Reading the interface between a nanobody and a bacterial phosphoesterase

The surface covered by this nanobody lay where a helix of its target, a bacterial phosphoesterase, met neighbouring strands and loops. It combined a small hydrophobic patch with several charged side chains. All the complexes described here were modelled, and the binding outcomes were predicted from them, not measured.

Target sequence: MIGILSDSHDNLTRVREAVRLFNDAGCDLVIHAGDFVAPFTVEELRNLRAPVKAVYGNCDGEKAGLARAFAGLGEIRAAPLRFTHAGRRFAVCHLDGAARKLADAKAGDVVVFGHTHRPSSERRNGVLLVNPGEAGGWLRGKSTVVLLDPAVLAVEIVTL

Starting nanobody: QVQLVESGGGLVQAEGSLRLSCLVSGDLFSRSLLGWYRQAPGKQREFVARIGSDGTTNYADSVRGRFTISKDNSKKTLYLQMGSLQPEDTAVYYCRLMARRSYWGQGTQVTVSS

Structure prediction before any mutation:
Amino acid sequence: MIGILSDSHDNLTRVREAVRLFNDAGCDLVIHAGDFVAPFTVEELRNLRAPVKAVYGNCDGEKAGLARAFAGLGEIRAAPLRFTHAGRRFAVCHLDGAARKLADAKAGDVVVFGHTHRPSSERRNGVLLVNPGEAGGWLRGKSTVVLLDPAVLAVEIVTL
Amino acid sequence: QVQLVESGGGLVQAEGSLRLSCLVSGDLFSRSLLGWYRQAPGKQREFVARIGSDGTTNYADSVRGRFTISKDNSKKTLYLQMGSLQPEDTAVYYCRLMARRSYWGQGTQVTVSS
Repeated sequence: MIGILSDSHDNLTRVREAVRLFNDAGCDLVIHAGDFVAPFTVEELRNLRAPVKAVYGNCDGEKAGLARAFAGLGEIRAAPLRFTHAGRRFAVCHLDGAARKLADAKAGDVVVFGHTHRPSSERRNGVLLVNPGEAGGWLRGKSTVVLLDPAVLAVEIVTL
Repeated sequence: QVQLVESGGGLVQAEGSLRLSCLVSGDLFSRSLLGWYRQAPGKQREFVARIGSDGTTNYADSVRGRFTISKDNSKKTLYLQMGSLQPEDTAVYYCRLMARRSYWGQGTQVTVSS
């Protein structure tokens, strides 16, 4: 099981809830598609039993601070981040336009993005595009994350 | 080896109540994410309610305020108390344990007559 969140925007309460959910679901990987924003948000992610793979978002100004905070937790870098997990190829970015380009290029089996704060799951040219929505819940009033089963590419959007 | 067995389904009149139970074997019950899902005829399986290891609960909007999820760790039993039942609640109800994989029960039928 893979946990996916994005656009947490310093909401520590909701990040703690996501961490509990992902640990209880037995996630072996967590993906954060950007917009943390402050490095202290990363300290809550250390309570995950799974490693974190992340990209910077457009609101992440403290990149050096975020990179230092990720030491020992996992990987954070500029989009795109590409890797293989559970036999599936992943590409992670933040911006929706970049996600569409990665899908059109068939850059992976799954493309994860954020930015729009709208949870979604759709297929584009055989590629699964996943936006977990906003974990922070500030902009649209609902805090969401995703649980992804990589064996069957089943997406569940979860309201916190 | 994890097995889930639902019980407590049946026929009930509208505005009535039912309590579903799900007995879970194995050691994963207390530390896992547990939930109820349902599938009405001709529809996709949908989320109903979820309870975490710490007792935190979440509900689908369609059942919020009418249904209550709970668990008893000592009995390894998950419950769904269903109140103010409507014909739209007619479905097969499944319990689910989430760990590295999802484990599902075989389901119990709930039929709400008008």

Residues are numbered sequentially along each chain, not by an antibody scheme. The target's helix supplied Arg20, Leu21, Asp24 and Ala25, and its strands supplied Leu147, Glu156, Val158 and Thr159. The nanobody met them with its three binding loops (CDR1, CDR2 and CDR3) and part of its framework. Each round made one substitution in the best design so far, and only an improvement was carried forward.

Round 1 made Ser53Gln in CDR2, where the serine hydrogen-bonded to target Asp24 through both backbone and side chain. With Ser53Gln in place, the target was predicted to be engaged worse than by the starting design. Only the backbone bond remained, perhaps because the longer side chain placed its polar group poorly.

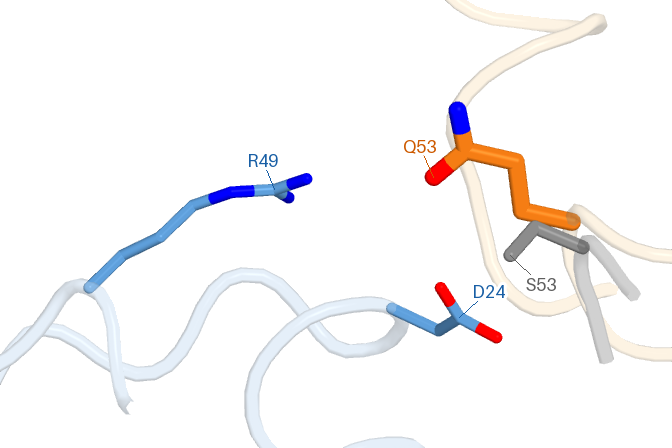
Ser53Gln beside target Asp24 and Arg49, with the old side chain gray, the new one orange and target residues blue. These views use one predicted model apiece and draw its polar contacts as dashes; the text follows the consensus of the predictions, so the two can differ.

Round 2 made Arg100Lys in CDR3, whose arginine only grazed target Met1, Ala25 and Gly26. The binder bearing it was expected to engage the target about as tightly as the starting design. Lys100 formed a hydrogen bond to target Met1, backbone to backbone, a contact that did not involve its side chain.

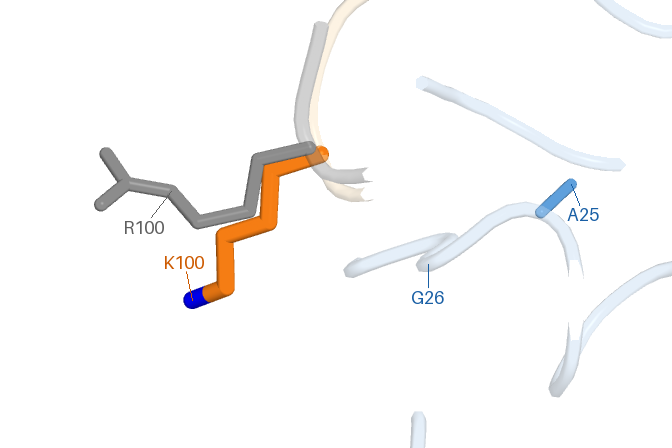
Arg100Lys with target Ala25 and Gly26.

Round 3 made Asp54Tyr in CDR2. The aspartate lay against target Arg20 in a salt bridge, but also near the like charge of target Asp24. In the model, the variant looked like neither a better nor a worse binder. Tyr54 merely brushed Asp24, so relief from repulsion may have offset the lost bridge.

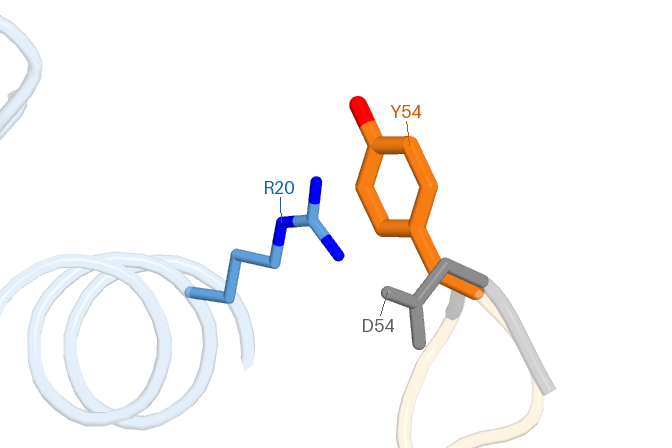
Asp54Tyr with target Arg20.

Round 4 made Leu33Phe in CDR1. The leucine nestled against target Leu21, Asp24 and Ala25, and its backbone hydrogen-bonded to that of Asp24. With phenylalanine in place, predicted engagement was far worse. No reliable pose emerged, but the aromatic ring was plausibly too bulky for the space beside the helix.

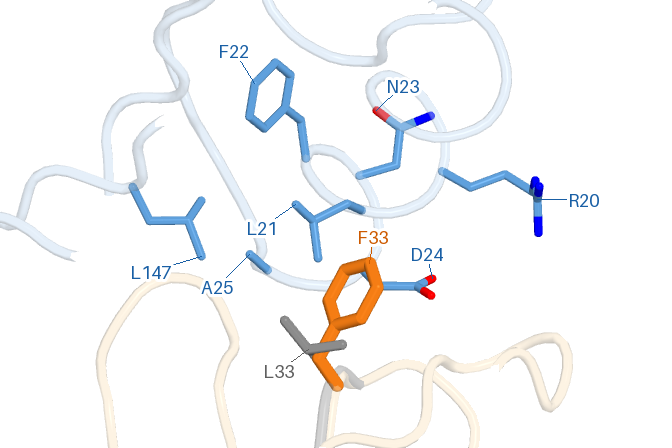
Leu33Phe laid onto the earlier design's pose, with target Arg20 through Ala25 and Leu147.

Round 5 made Arg50Gly in CDR2, removing a side chain in faint contact with target Leu21 and Val158. The resulting binder was predicted to engage the target far less tightly. It could not be placed with confidence, and such light contacts did not explain so large a loss. The arginine may have contributed through its charge or by supporting the loop.

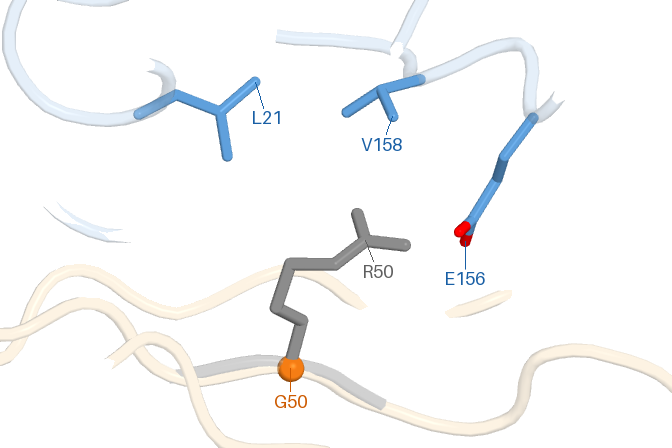
Arg50Gly laid onto the earlier pose, with target Leu21, Glu156 and Val158.

Round 6 made Leu33Glu, replacing the leucine seated on target Leu21, Asp24 and Ala25. The modelled variant looked like a far worse binder than the starting design. Its position on the target was uncertain. Burying a carboxylate against hydrophobic residues, close to the acidic Asp24, would probably have been costly.

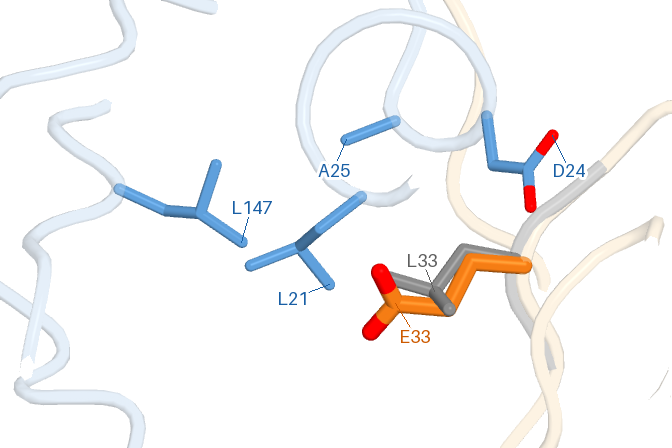
Leu33Glu laid onto the earlier pose, with target Leu21, Asp24, Ala25 and Leu147.

Round 7 made Ser53Asn, at the serine bonded to target Asp24. With asparagine in place, the target was predicted to be engaged less well. Asn53 kept the hydrogen bonding and pressed against Asp24, but binder Leu33 lost contact with target Leu21. Preserving the bonds was thus not enough, possibly because the fit nearby had shifted.

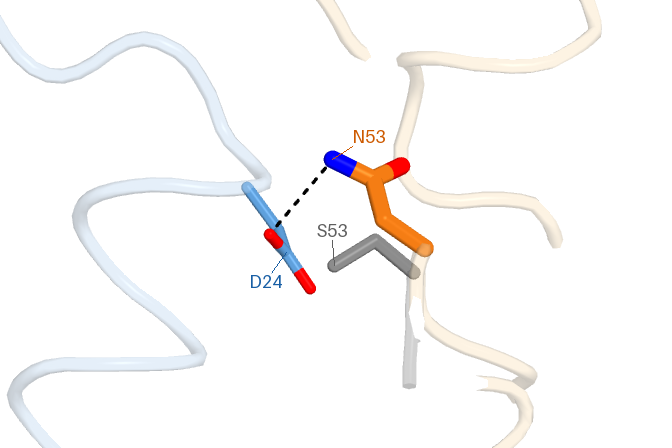
Ser53Asn with target Asp24.

Round 8 made Leu33Ile, setting an isomer of leucine where it had touched target Leu21, Asp24 and Ala25. This binder was computed to engage the target far less tightly. No dependable complex was found. Isoleucine matches leucine in size and hydrophobicity but branches nearer the backbone, which suggested that shape itself mattered here.

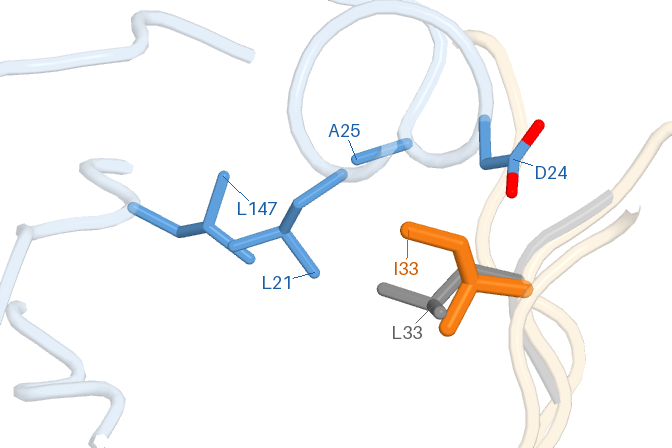
Leu33Ile laid onto the earlier pose, with target Leu21, Asp24, Ala25 and Leu147.

Round 9 made Met98Arg in CDR3, where methionine rested on target Ala25. By prediction, the variant looked like a far worse binder. It had no trustworthy pose to inspect, but a charged group would likely have been hard to accommodate at this nonpolar contact.

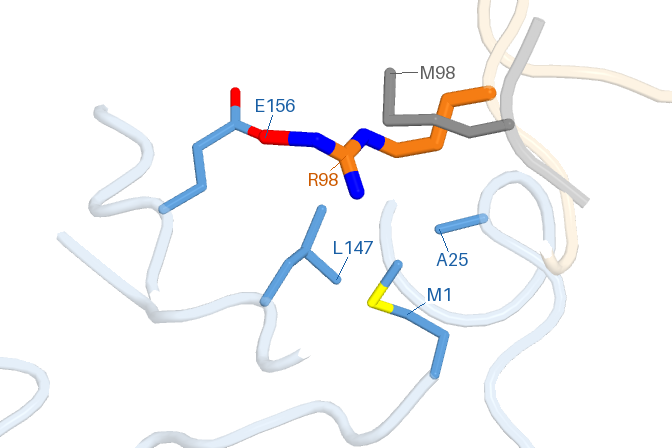
Met98Arg with target Met1, Ala25, Leu147 and Glu156.

Round 10 made Arg50Glu, reversing the charge of the residue that skimmed target Leu21 and Val158. With glutamate in place, computed engagement was far worse, and the starting design remained the best so far. The binding pose was again unresolved. Both replacements at position 50 removed a positive charge, so attraction to nearby target Glu156 offered a shared explanation.

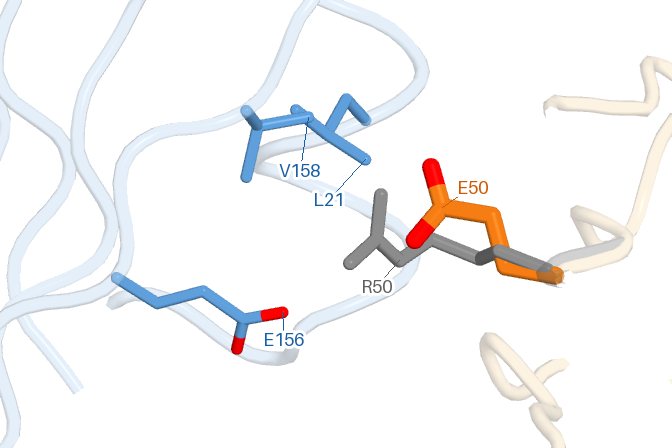
Arg50Glu laid onto the earlier pose, with target Leu21, Glu156 and Val158.

Round 11 made Thr56Tyr in CDR2, where threonine scarcely reached target Arg20. The binder bearing it was predicted to engage the target more tightly, and it became the best design so far. Tyr56 lay against Arg20 and hydrogen-bonded to target Asp24, while binder Ala99 gained a backbone hydrogen bond with target Gly26. The longer aromatic side chain apparently spanned a gap that threonine could not.

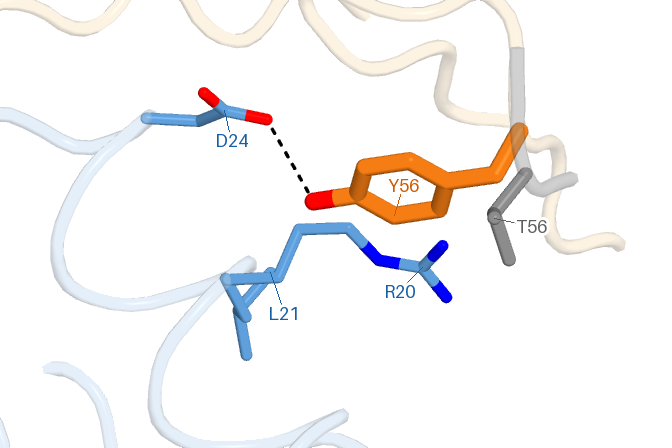
Thr56Tyr with target Arg20, Leu21 and Asp24.

Round 12 made Arg100His in the Tyr56 design, where the arginine's backbone now bonded to that of target Met1. In the model, the variant looked like neither a better nor a worse binder. Histidine kept the same bond, consistent with a position that worked mainly through its backbone.

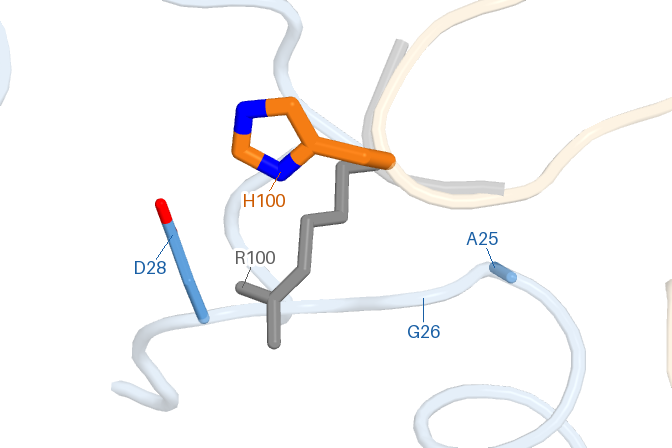
Arg100His with target Ala25, Gly26 and Asp28.

Round 13 made Ser53Ile, removing the hydroxyl that bonded to target Asp24. With isoleucine in place, the target was predicted to be engaged about as well as by the best design so far. Ile53 kept the backbone bond and leaned on Asp24. Elsewhere, binder Leu33 and Met98 lost their packing against target Leu21 and Ala25 respectively, and binder Asp54 lost its salt bridge to target Arg20. The contacts did not explain why this was tolerated.

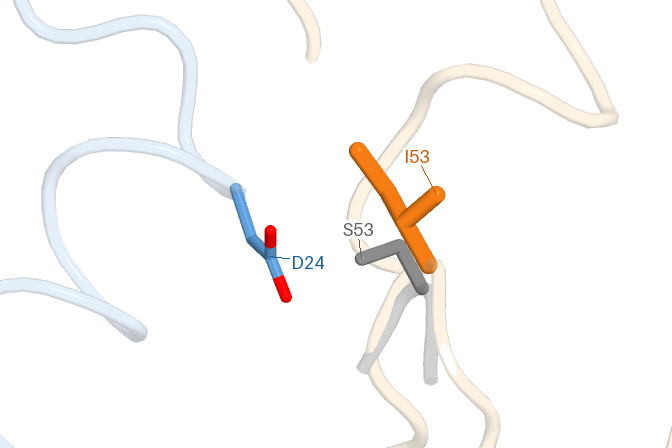
Ser53Ile with target Asp24.

Round 14 made Arg96Pro in CDR3, where arginine formed a salt bridge with target Glu156. The binder bearing proline was expected to engage the target far less tightly. Pro96 made no lasting contact, and a bridge that binder Arg50 had by then formed with Glu156 also vanished, as did the contacts of binder Met98 with target Ala25 and binder Ala99 with target Gly26. New hydrogen bonds, from binder Arg50 to target Thr159 and binder Ser102 to target Asp149, did not compensate. Lost charge and a distorted backbone may both have contributed.

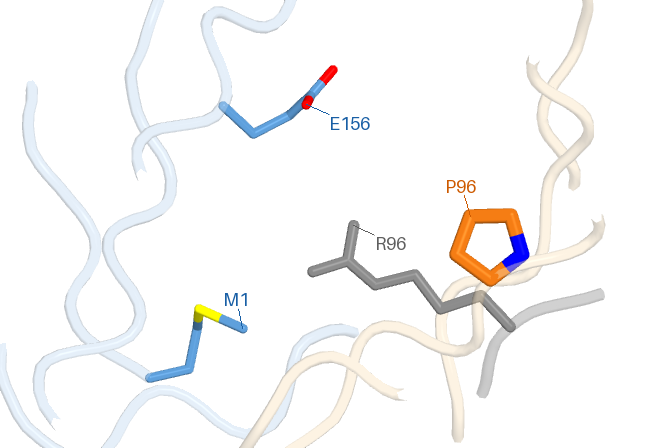
Arg96Pro with target Met1 and Glu156.

Round 15 made Ser53Tyr, again at the serine paired with target Asp24. The modelled variant looked like a far worse binder than the Tyr56 design. Tyr53 kept the backbone bond, traded the side-chain bond for packing against Asp24, and hydrogen-bonded to target Arg49. Binder Arg31 also came close to Arg49, and that repulsion, or the bulk of the ring, may have outweighed the gains.

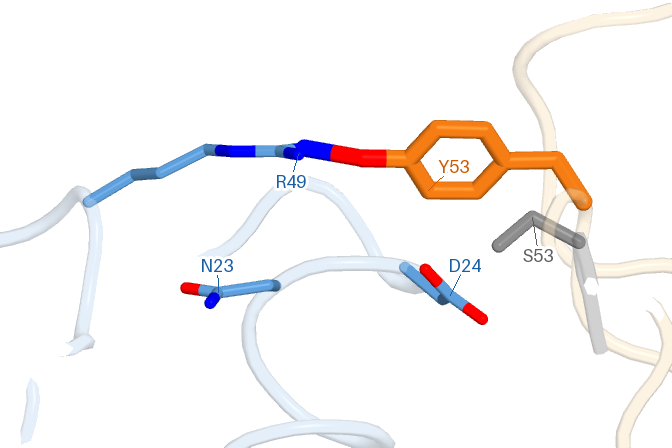
Ser53Tyr with target Asn23, Asp24 and Arg49.

Round 16 made Leu33Lys, at the leucine covering target Leu21, Asp24 and Ala25. With lysine in place, predicted engagement was far worse. No convincing pose was obtained. Like the other replacements here, lysine probably could not reproduce leucine's close nonpolar fit.

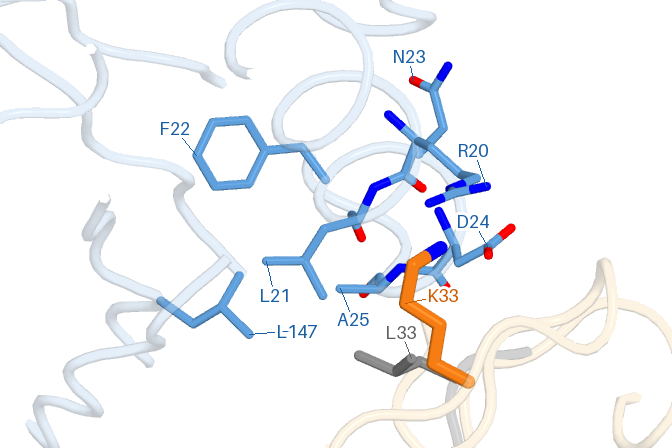
Leu33Lys laid onto the earlier pose, with target Arg20 through Ala25 and Leu147.

Round 17 made Tyr56Trp, replacing the ring that lay against target Arg20 and bonded to target Asp24. The binder bearing it was predicted to engage the target far more tightly, and it became the best design so far. Trp56 kept both interactions and also reached target Leu21, although binder Asp54 lost its salt bridge with Arg20. The larger indole presumably covered more of the helix while still offering a hydrogen-bond donor.

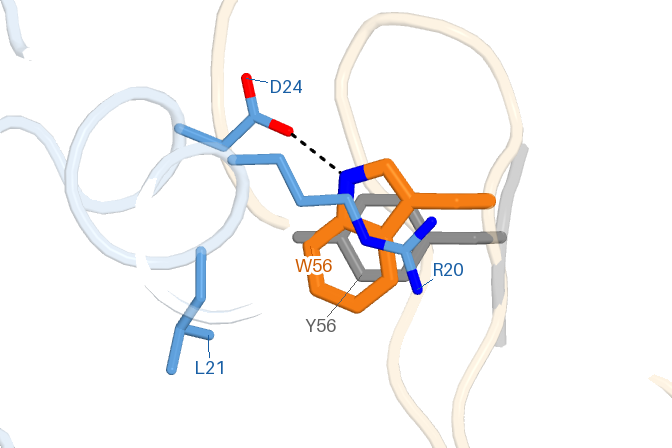
Tyr56Trp with target Arg20, Leu21 and Asp24.

Round 18 made Asn58Asp in CDR2, where asparagine lightly touched target Thr159 and Leu160. By prediction, the variant looked like a worse binder than the Trp56 design. Asp58 grazed only Thr159, while binder Arg100 gained packing and a salt bridge with target Asp28. These contacts did not account for the decline, though added negative charge may have suited this surface poorly.

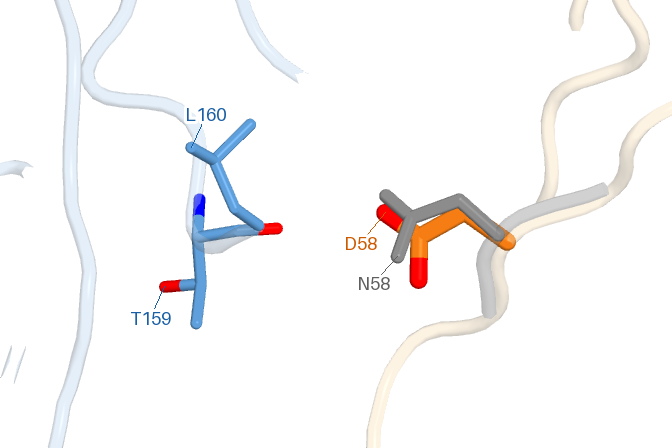
Asn58Asp with target Thr159 and Leu160.

The best design overall came from round 17 and differed from the start only by Thr56Trp, reached by way of tyrosine. It was predicted to bind far better than the starting nanobody, and its interface was modelled with confidence.

Final nanobody: QVQLVESGGGLVQAEGSLRLSCLVSGDLFSRSLLGWYRQAPGKQREFVARIGSDGWTNYADSVRGRFTISKDNSKKTLYLQMGSLQPEDTAVYYCRLMARRSYWGQGTQVTVSS

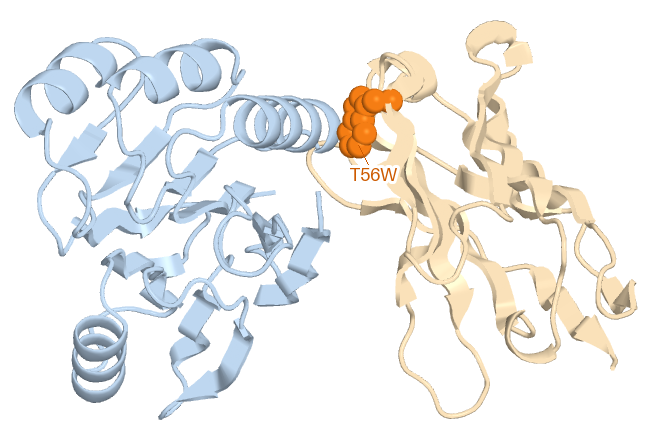
The whole final complex, with the target pale blue, the binder pale orange and the Thr56Trp side chain as orange spheres.

Against the target's helix, the predictions favored a large aromatic hydrogen-bond donor at binder position 56, with tryptophan covering Arg20 and Leu21 and bonding to Asp24. They also favored leucine specifically at binder position 33, and methionine at 98, which finally lay against target Ala25 and Leu147. Serine suited position 53, matched only by isoleucine among the alternatives tried. Against the strands, they favored arginines at binder positions 50 and 96, both paired with target Glu156 in the final model. Binder Tyr37 also bonded to Glu156 but was never varied.

Binder positions 54 and 100 tolerated the changes tried. The substitutions to avoid, on these predictions, were those that altered the shape or charge of Leu33, removed Arg50 or Arg96, or put arginine at 98, aspartate at 58, or an amide or tyrosine at 53.